# Designing a minibinder against a Litoreibacter YD repeat-containing protein

The target is a YD repeat-containing protein from Litoreibacter, or possibly one domain of it: MKEFLVVMALMASPVAAQEVRDCDELASVAAVSEPWEAQTRTFAGNRVRLVVIDTLEPAAAAFQLVVLSPPFDELGARQCKMVGSSGTLGFGGMTLEGLTSAYDPARGLTWGVTVQSYDPATGGFRAQVLDVTLNQSTGAITAALR

The starting design is a minibinder of 85 residues: QFHFSFSEFMSRSDRRKALRKFKKKDPDGFKKFQAASAKAIVEFKEAFKKGKGKGAKARKYFYKYLLKLDFNYLLKFLKKYLKKQ

Here is the predicted structure of the unmutated complex.
Amino acid sequence: MKEFLVVMALMASPVAAQEVRDCDELASVAAVSEPWEAQTRTFAGNRVRLVVIDTLEPAAAAFQLVVLSPPFDELGARQCKMVGSSGTLGFGGMTLEGLTSAYDPARGLTWGVTVQSYDPATGGFRAQVLDVTLNQSTGAITAALR
Amino acid sequence: QFHFSFSEFMSRSDRRKALRKFKKKDPDGFKKFQAASAKAIVEFKEAFKKGKGKGAKARKYFYKYLLKLDFNYLLKFLKKYLKKQ
């Protein structure tokens, strides 16, 4: 019998990707995390901007990343996306301090963003790195914790 | 249209001002508050795995529940803080 195909597909465990969604009312200038100068960065000749949003509510999941980038729509507005942990929930903390950035010809512009995630084992929060990748040509954004 | 309304007790702006004060005045207490809120999120997600609340409405209801839980912690801080004045 020659039926060895495809069992591997059932054994693949997808890494849980973080939620990337269109910006909504939470993406407000009033919600930019303090200190403001540390929580906003620009790239690609001001075409790309990262902003940390602190919504303060819910307290456990208040921090989200806003990414403004190409492509531009018919009215000239940049794409606006938000990166959170799950659904409309964010992270327990986030900062662009210590932000890493690089360009990968195969993936695009990549960042390592420090976030705080709840750790049930300790009952507290731990630092993790959120890897964010933007393809400026397509506007595709992916995000995952490492 | 019927919904939970924390705005009847404090506006969103007033809640945010109070939460900033909580975070600044009692950072250790705020950290414990965050952990309690996070524990509630984990417990709710586990209950949803067993249950049937997977639609957009169920997620919106859950979010409103989290805000109510957070508001109760905020009220505890405000009562404690104001008594010390």

The site centres on a target loop running from Thr55 to Ala60, with the aromatic residues Tyr118 and Phe125 on nearby strands. From binder helix 1, Arg15 and Lys23 form salt bridges with target Glu57 and Asp54, while Arg16, Leu19 and Arg20 gather around target Leu56. Helix 2 lies across target Ala59, Ala60 and the two aromatic rings. From helix 3, Leu66 and Asp70 meet target Pro58.

Each trial mutates the best design so far, called the template, and is compared with it. All structures and binding changes here come from computation and would have to be confirmed by experiment.

Trial 1. Arg20→Lys leaves computed binding about level. Either side chain, projecting from helix 1, rests against target Leu56. The contact probably uses the hydrocarbon stem that both residues share, with no need for arginine's guanidinium group. The template keeps Arg20.

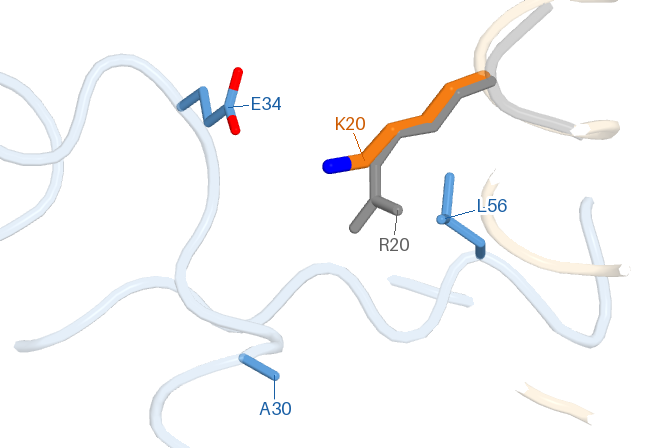
Arg20→Lys near target Ala30, Glu34 and Leu56, with the old side chain gray, the new one orange and target residues blue. The close-ups each come from a single predicted structure, whose polar contacts are dashed; the description keeps to bonds found in a majority of the models.

Trial 2. With Ala38→Gly, computed binding goes up. The alanine in helix 2 sits against target Tyr118 and Phe125, whereas glycine only grazes Tyr118 and Ala60. Its neighbour, binder Ser37, gains contact with target Ala59 and a hydrogen bond to the backbone of Ala60. Removing the methyl group may let the helix settle more snugly on the loop. There are costs, since binder Asp70 loses its hydrogen bond to the target Ala59 backbone and approaches the like charge of Glu57. Gly38 enters the template.

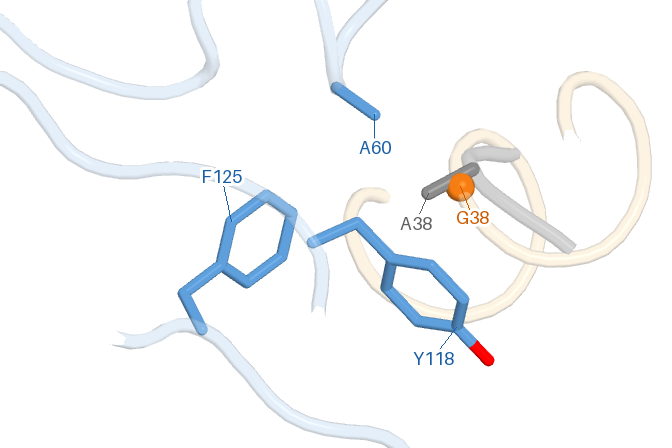
Ala38→Gly beside target Ala60, Tyr118 and Phe125.

Trial 3. Ala35→Lys/Tyr63→Arg/Leu67→Ile raises computed binding. Neither Tyr63 nor Leu67 in helix 3 has a lasting target contact. Arg63, however, lies against target Leu26, Pro58, Thr88 and Leu89 and hydrogen-bonds to the backbone of Glu57, while Ile67 meets target Glu57 and Pro58. Lys35, like the alanine before it, only brushes the target's aromatic patch. Arginine's long stem and hydrogen-bonding tip seem well suited to a surface of nonpolar groups and exposed backbone, though its share of the gain is not isolated. All three mutations are kept.

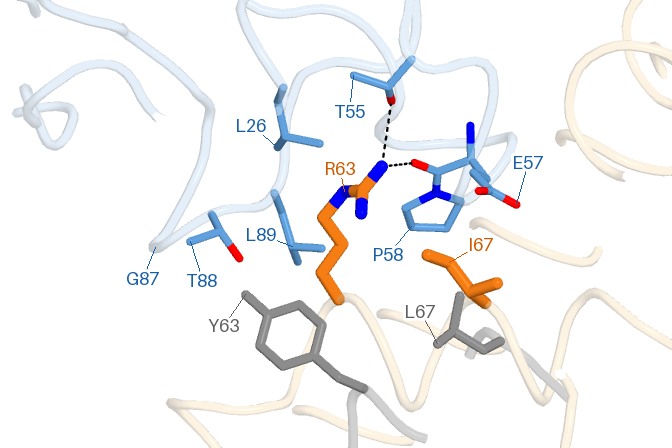
Tyr63→Arg/Leu67→Ile with target Leu26, Thr55, Glu57, Pro58, Gly87, Thr88 and Leu89.

Trial 4. After Lys45→Gln/Gly53→Lys/Leu66→Ile, computed binding is essentially unchanged. Binder position 45 makes only glancing contact with either side chain, and loop position 53 has no steady partner. Ile66 keeps the leucine's contact with target Pro58 but gives up Leu89, and binder Ile41 loosens from target Ala60. These losses appear to be either minor or offset. The template stays as it is.

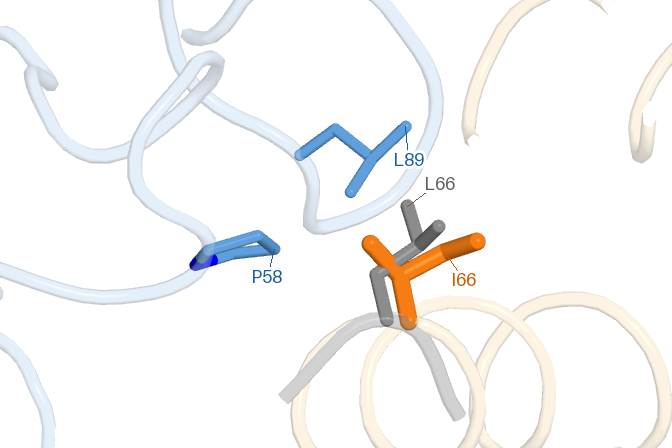
Leu66→Ile beside target Pro58 and Leu89.

Trial 5. Phe62→Leu makes no appreciable difference to computed binding. The leucine in helix 3 reaches target Leu89, where the phenylalanine has no consistent contact in this template. An added hydrophobic contact thus need not bring a predicted gain, and Phe62 remains.

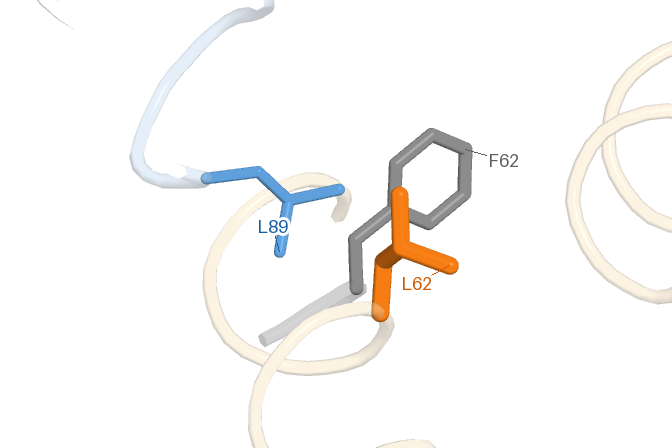
Phe62→Leu beside target Leu89.

Trial 6. Phe6→Ile/Lys50→Ala/Arg59→Asp/Leu82→Asn sends computed binding up. Only binder position 59 touches the target, and lightly: the arginine skims Ser86, and the aspartate skims Gly87 and Thr88. The contacts do not explain the gain, which might reflect a lower positive charge or an adjustment within the binder's fold. All four mutations pass into the template.

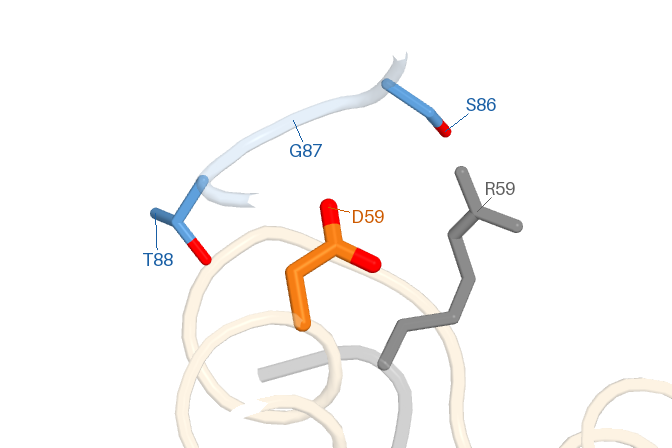
Arg59→Asp near target Ser86, Gly87 and Thr88.

Trial 7. With Arg16→Tyr/Lys39→Ala/Lys60→Arg/Arg63→Lys, computed binding goes down. Tyr16 retains contact with target Leu56, adds Thr55 and hydrogen-bonds to the backbones of Ala30 and Asp54. Binder positions 39 and 60 are marginal before and after. Lys63, however, trades the arginine's whole network, which in this template includes a hydrogen bond to target Thr55, for a faint touch on Thr88. Binder Ile67 also comes away from target Glu57 and Pro58. The losses on helix 3 probably outweigh the new contacts on helix 1, suggesting that positive charge alone is insufficient at position 63. The variant is set aside.

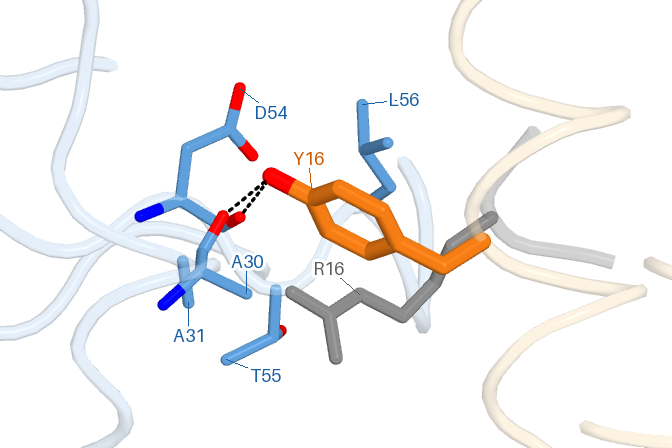
Arg16→Tyr with target Ala30, Ala31, Asp54, Thr55 and Leu56.

Trial 8. Asp14→Gly/Leu66→Ile/Leu69→Asp lowers computed binding. Ile66 again holds target Pro58 and loses Leu89, but that change is tolerated in trial 4. Suspicion therefore falls on the other two mutations, although neither position engages the target. Glycine can loosen a helix, and aspartate in place of leucine can disturb packing between helices, so the binder's own fold may suffer. None is kept.

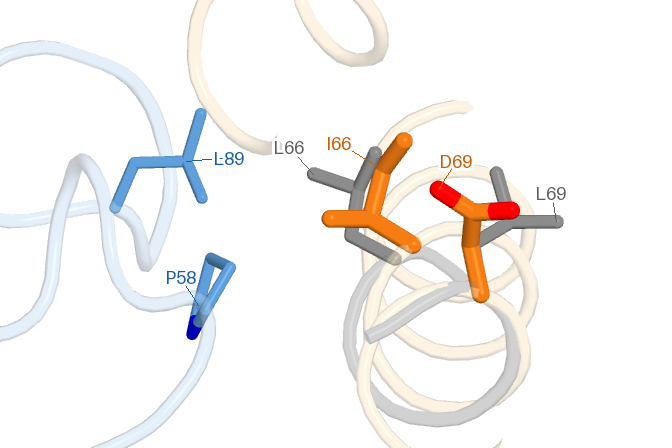
Leu66→Ile/Leu69→Asp with target Pro58 and Leu89.

Trial 9. Under Arg15→Lys/Lys35→Ala/Arg63→Met, computed binding goes down sharply. Lys15 preserves the salt bridge with target Glu57, and position 35 remains in light contact with the aromatic patch. Met63 retains only target Leu89 among the arginine's partners and makes neither hydrogen bond. Nearby, binder Leu66 loses target Leu89 and binder Ile67 loses target Pro58. Position 63 is the likeliest cause, since methionine offers a flexible stem without a hydrogen-bond donor at its tip. The template is unchanged.

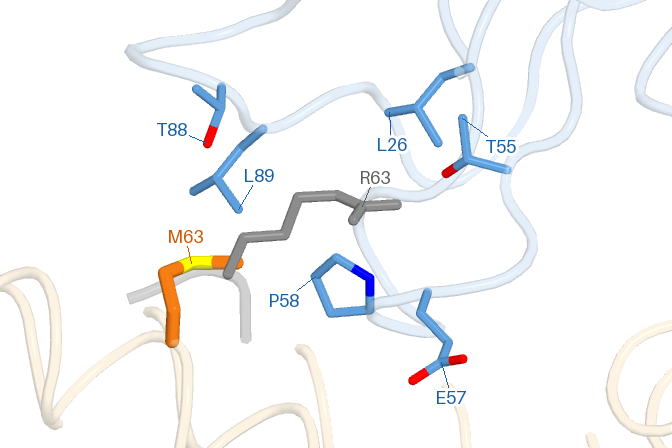
Arg63→Met among target Leu26, Thr55, Glu57, Pro58, Thr88 and Leu89.

Trial 10. Arg15→Asp/Arg16→Ile/Lys39→Met/Arg63→His brings a large drop in computed binding. The variant cannot be placed reliably on the target, so only the old contacts offer clues. Asp15 puts a negative charge where arginine pairs with target Glu57. The mutations also replace Arg16, which leans on target Leu56, the peripheral Lys39, and Arg63 with its extensive network. Charge repulsion and loss of that network are both plausible causes, and the variant is discarded.

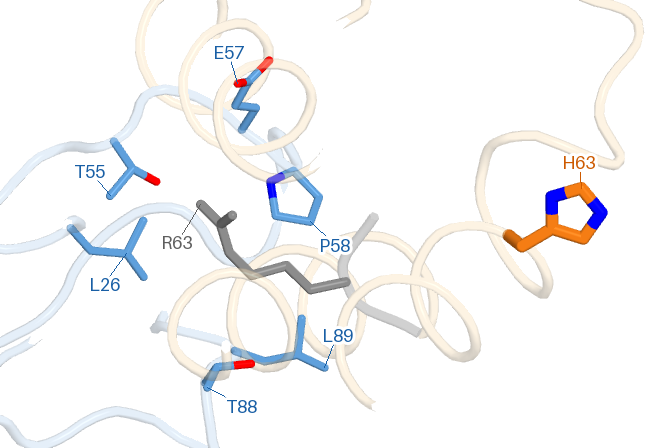
Arg63→His laid onto the template's pose, with target Leu26, Thr55, Glu57, Pro58, Thr88 and Leu89.

Trial 11. With Leu19→Ile/Lys31→Leu/Tyr61→Glu, computed binding goes up. Ile19 covers target Leu56 and Glu57 as the leucine does, Leu31 begins to brush target Phe125, and position 61 stays out of contact. The clearer changes lie elsewhere: binder Lys35 settles against target Gly124, Lys45 hydrogen-bonds to target Ser86, and Asp59 meets target Gly87, while Arg63 eases off target Pro58. This pattern suggests a small reseating of the binder that cannot be assigned to one mutation. The variant becomes the template.

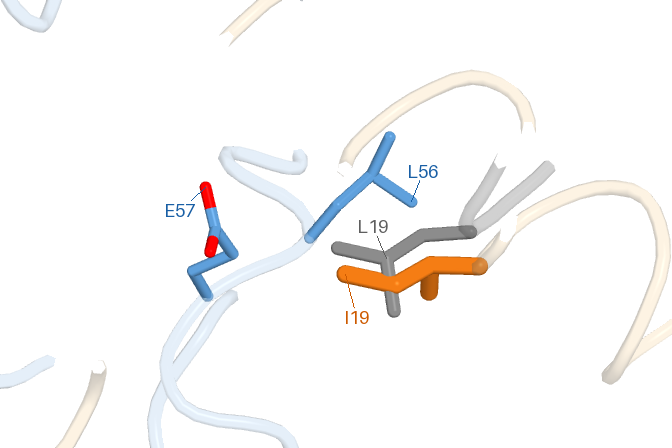
Leu19→Ile beside target Leu56 and Glu57.

Trial 12. Lys25→Val holds computed binding about steady. Neither residue at this helix 1 position engages the target, which may be why exchanging a charge for a branched nonpolar group matters so little. Lys25 stays.

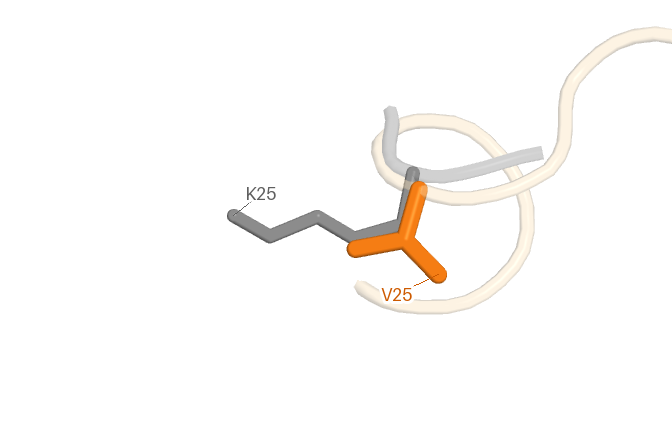
Lys25→Val, with no target residue near enough to be drawn.

Trial 13. Lys35→Ala/Ser37→Thr/Arg63→His takes computed binding far down. Ala35 loses the lysine's contact with target Gly124. Thr37 still touches target Ala60 but lacks the serine's hydrogen bonds to the backbones of Ala59 and Ala60, perhaps because its extra methyl group misdirects the hydroxyl. His63 replaces the arginine's network with a hydrogen bond to target Thr88. Binder Ile67 also loses target Pro58, and the backbone of binder Asp59 loses a hydrogen bond to target Thr88, although Lys39 gains contact with target Tyr118. With helices 2 and 3 both affected, the blame cannot be apportioned. The template stands.

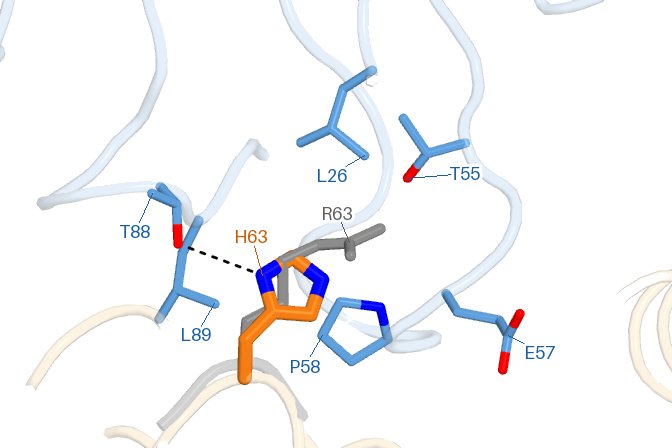
Arg63→His among target Leu26, Thr55, Glu57, Pro58, Thr88 and Leu89.

Trial 14. With Lys23→Leu alone, computed binding goes down steeply. In the template, this helix 1 lysine forms a salt bridge with target Asp54, which leucine cannot reproduce. No dependable bound structure emerges for the variant. Because nothing else is mutated, the predicted loss belongs to position 23, and the charge pair is probably an anchor for the helix. Lys23 is retained.

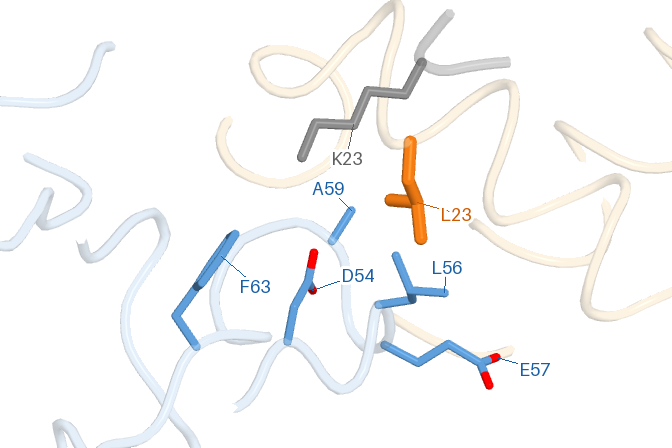
Lys23→Leu laid onto the template's pose, with target Asp54, Leu56, Glu57, Ala59 and Phe63.

Trial 15. Lys39→Asn/Ile41→Lys/Asp70→Phe greatly reduces computed binding, and the binder's placement becomes uncertain. In the template, Lys39 grazes target Tyr118, and Ile41 lies lightly against target Ala60, Ala61 and Leu89. Asp70 contacts target Pro58 and has regained its hydrogen bond to the Ala59 backbone. Lys41 would bring a charge into nonpolar surroundings, and Phe70 would replace a small polar group with a bulky ring. Either could account for the fall, and none of the mutations is adopted.

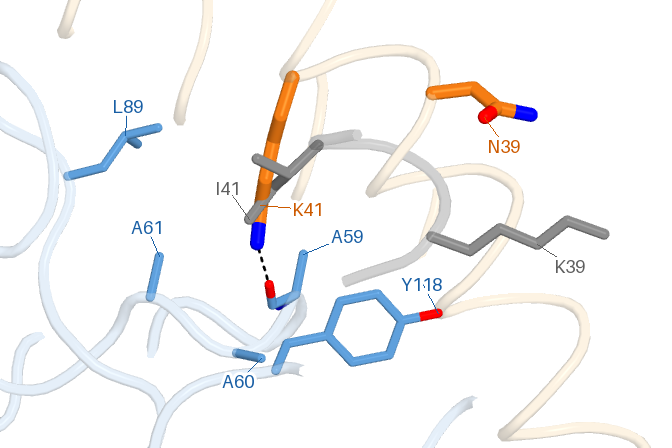
Lys39→Asn/Ile41→Lys with target Ala59, Ala60, Ala61, Leu89 and Tyr118.

Trial 16. After Lys21→Asp/Asp28→Glu/Gly29→Ile, computed binding goes up. None of these positions has a steady target contact before or after. Yet binder Arg16 and Lys24 gain salt bridges with target Glu57 and Glu34, respectively, and Leu31 now rests on target Phe125, while Arg20 leaves target Leu56. The effect appears indirect: replacing a flexible glycine in helix 2 and altering nearby charges may adjust how helices 1 and 2 sit together. All three mutations join the template.

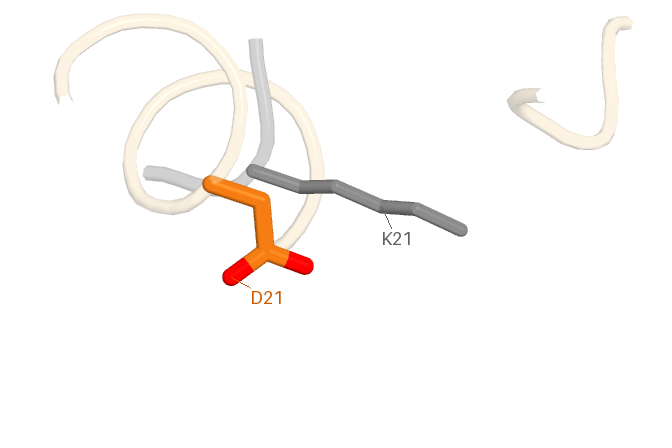
Lys21→Asp, with no target residue near enough to be drawn.

Trial 17. Phe33→Gln moves computed binding down. Glutamine still contacts target Ala59, but binder Lys24 loses its salt bridge with target Glu34, Leu31 leaves target Phe125, and Arg16 loses a hydrogen bond to the target Thr55 backbone. New contacts from binder Arg20, Lys39 and Asp70 to target Leu56, Tyr118 and Ala59, respectively, apparently fail to compensate. The phenyl ring probably helps hold the surrounding helices in place, and Phe33 stays.

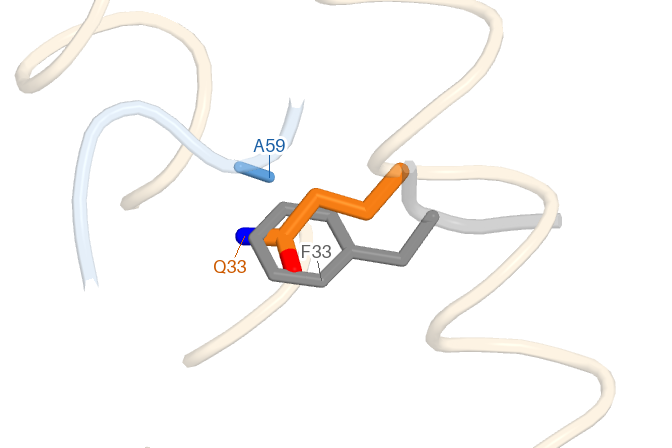
Phe33→Gln beside target Ala59.

The best design is the template from trial 16, which combines the mutations of trials 2, 3, 6, 11 and 16. Its computed binding is far above that of the starting design, and its interface is predicted with confidence.

Its sequence is: QFHFSISEFMSRSDRRKAIRDFKKKDPEIFLKFQKASGKAIVEFKEAFKAGKGKGAKADKEFRKYLIKLDFNYLLKFLKKYNKKQ

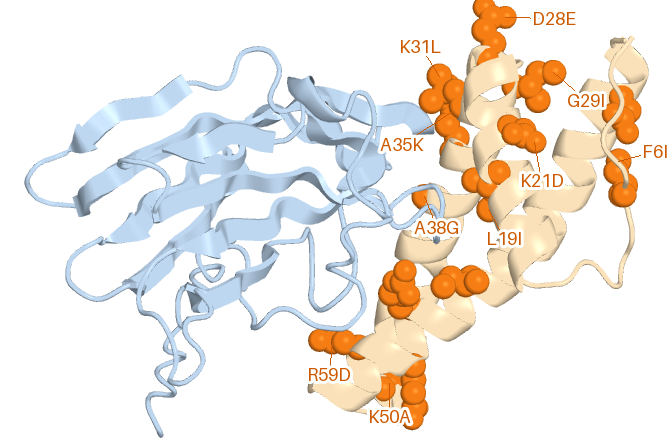
The final complex, with the target pale blue, the binder pale orange and side chains that differ from the start shown as orange spheres.

The predictions favour a binder that surrounds the target's Thr55–Ala60 loop with a different chemistry on each helix. On helix 1 they favour positive side chains facing the target's acids: Lys23 opposite Asp54, Arg15 and Arg16 opposite Glu57, and Lys24 opposite Glu34. The evidence is most direct for Lys23. An aliphatic residue at binder position 19 covers target Leu56.

On helix 2, the favoured residues are small where the binder approaches the loop, with glycine at 38 and serine at 37. Ser37 and Gln34 hydrogen-bond to the target backbone, and phenylalanine is preferred to glutamine at 33. Around them, binder Leu31, Lys35 and Val42 cover the target's Tyr118 and Phe125 patch.

On helix 3, the predictions favour arginine at 63, which both packs between target loops and hydrogen-bonds to Thr55 and the Glu57 backbone. Every variant with lysine, methionine or histidine there has lower computed binding, though each carries other mutations too. Binder Leu66, Ile67 and Asp70 complete the enclosure of target Pro58.

The changes most clearly disfavoured by the predictions are exchanging the charge of Lys23 for leucine and the ring of Phe33 for glutamine. The combined trials also caution against replacing Arg63 or introducing an acid at 15, branching at 37, a charge at 41 or a bulky ring at 70. Positions outside the interface deserve care as well, since they can shift computed binding, probably by changing how the helices present their contact residues.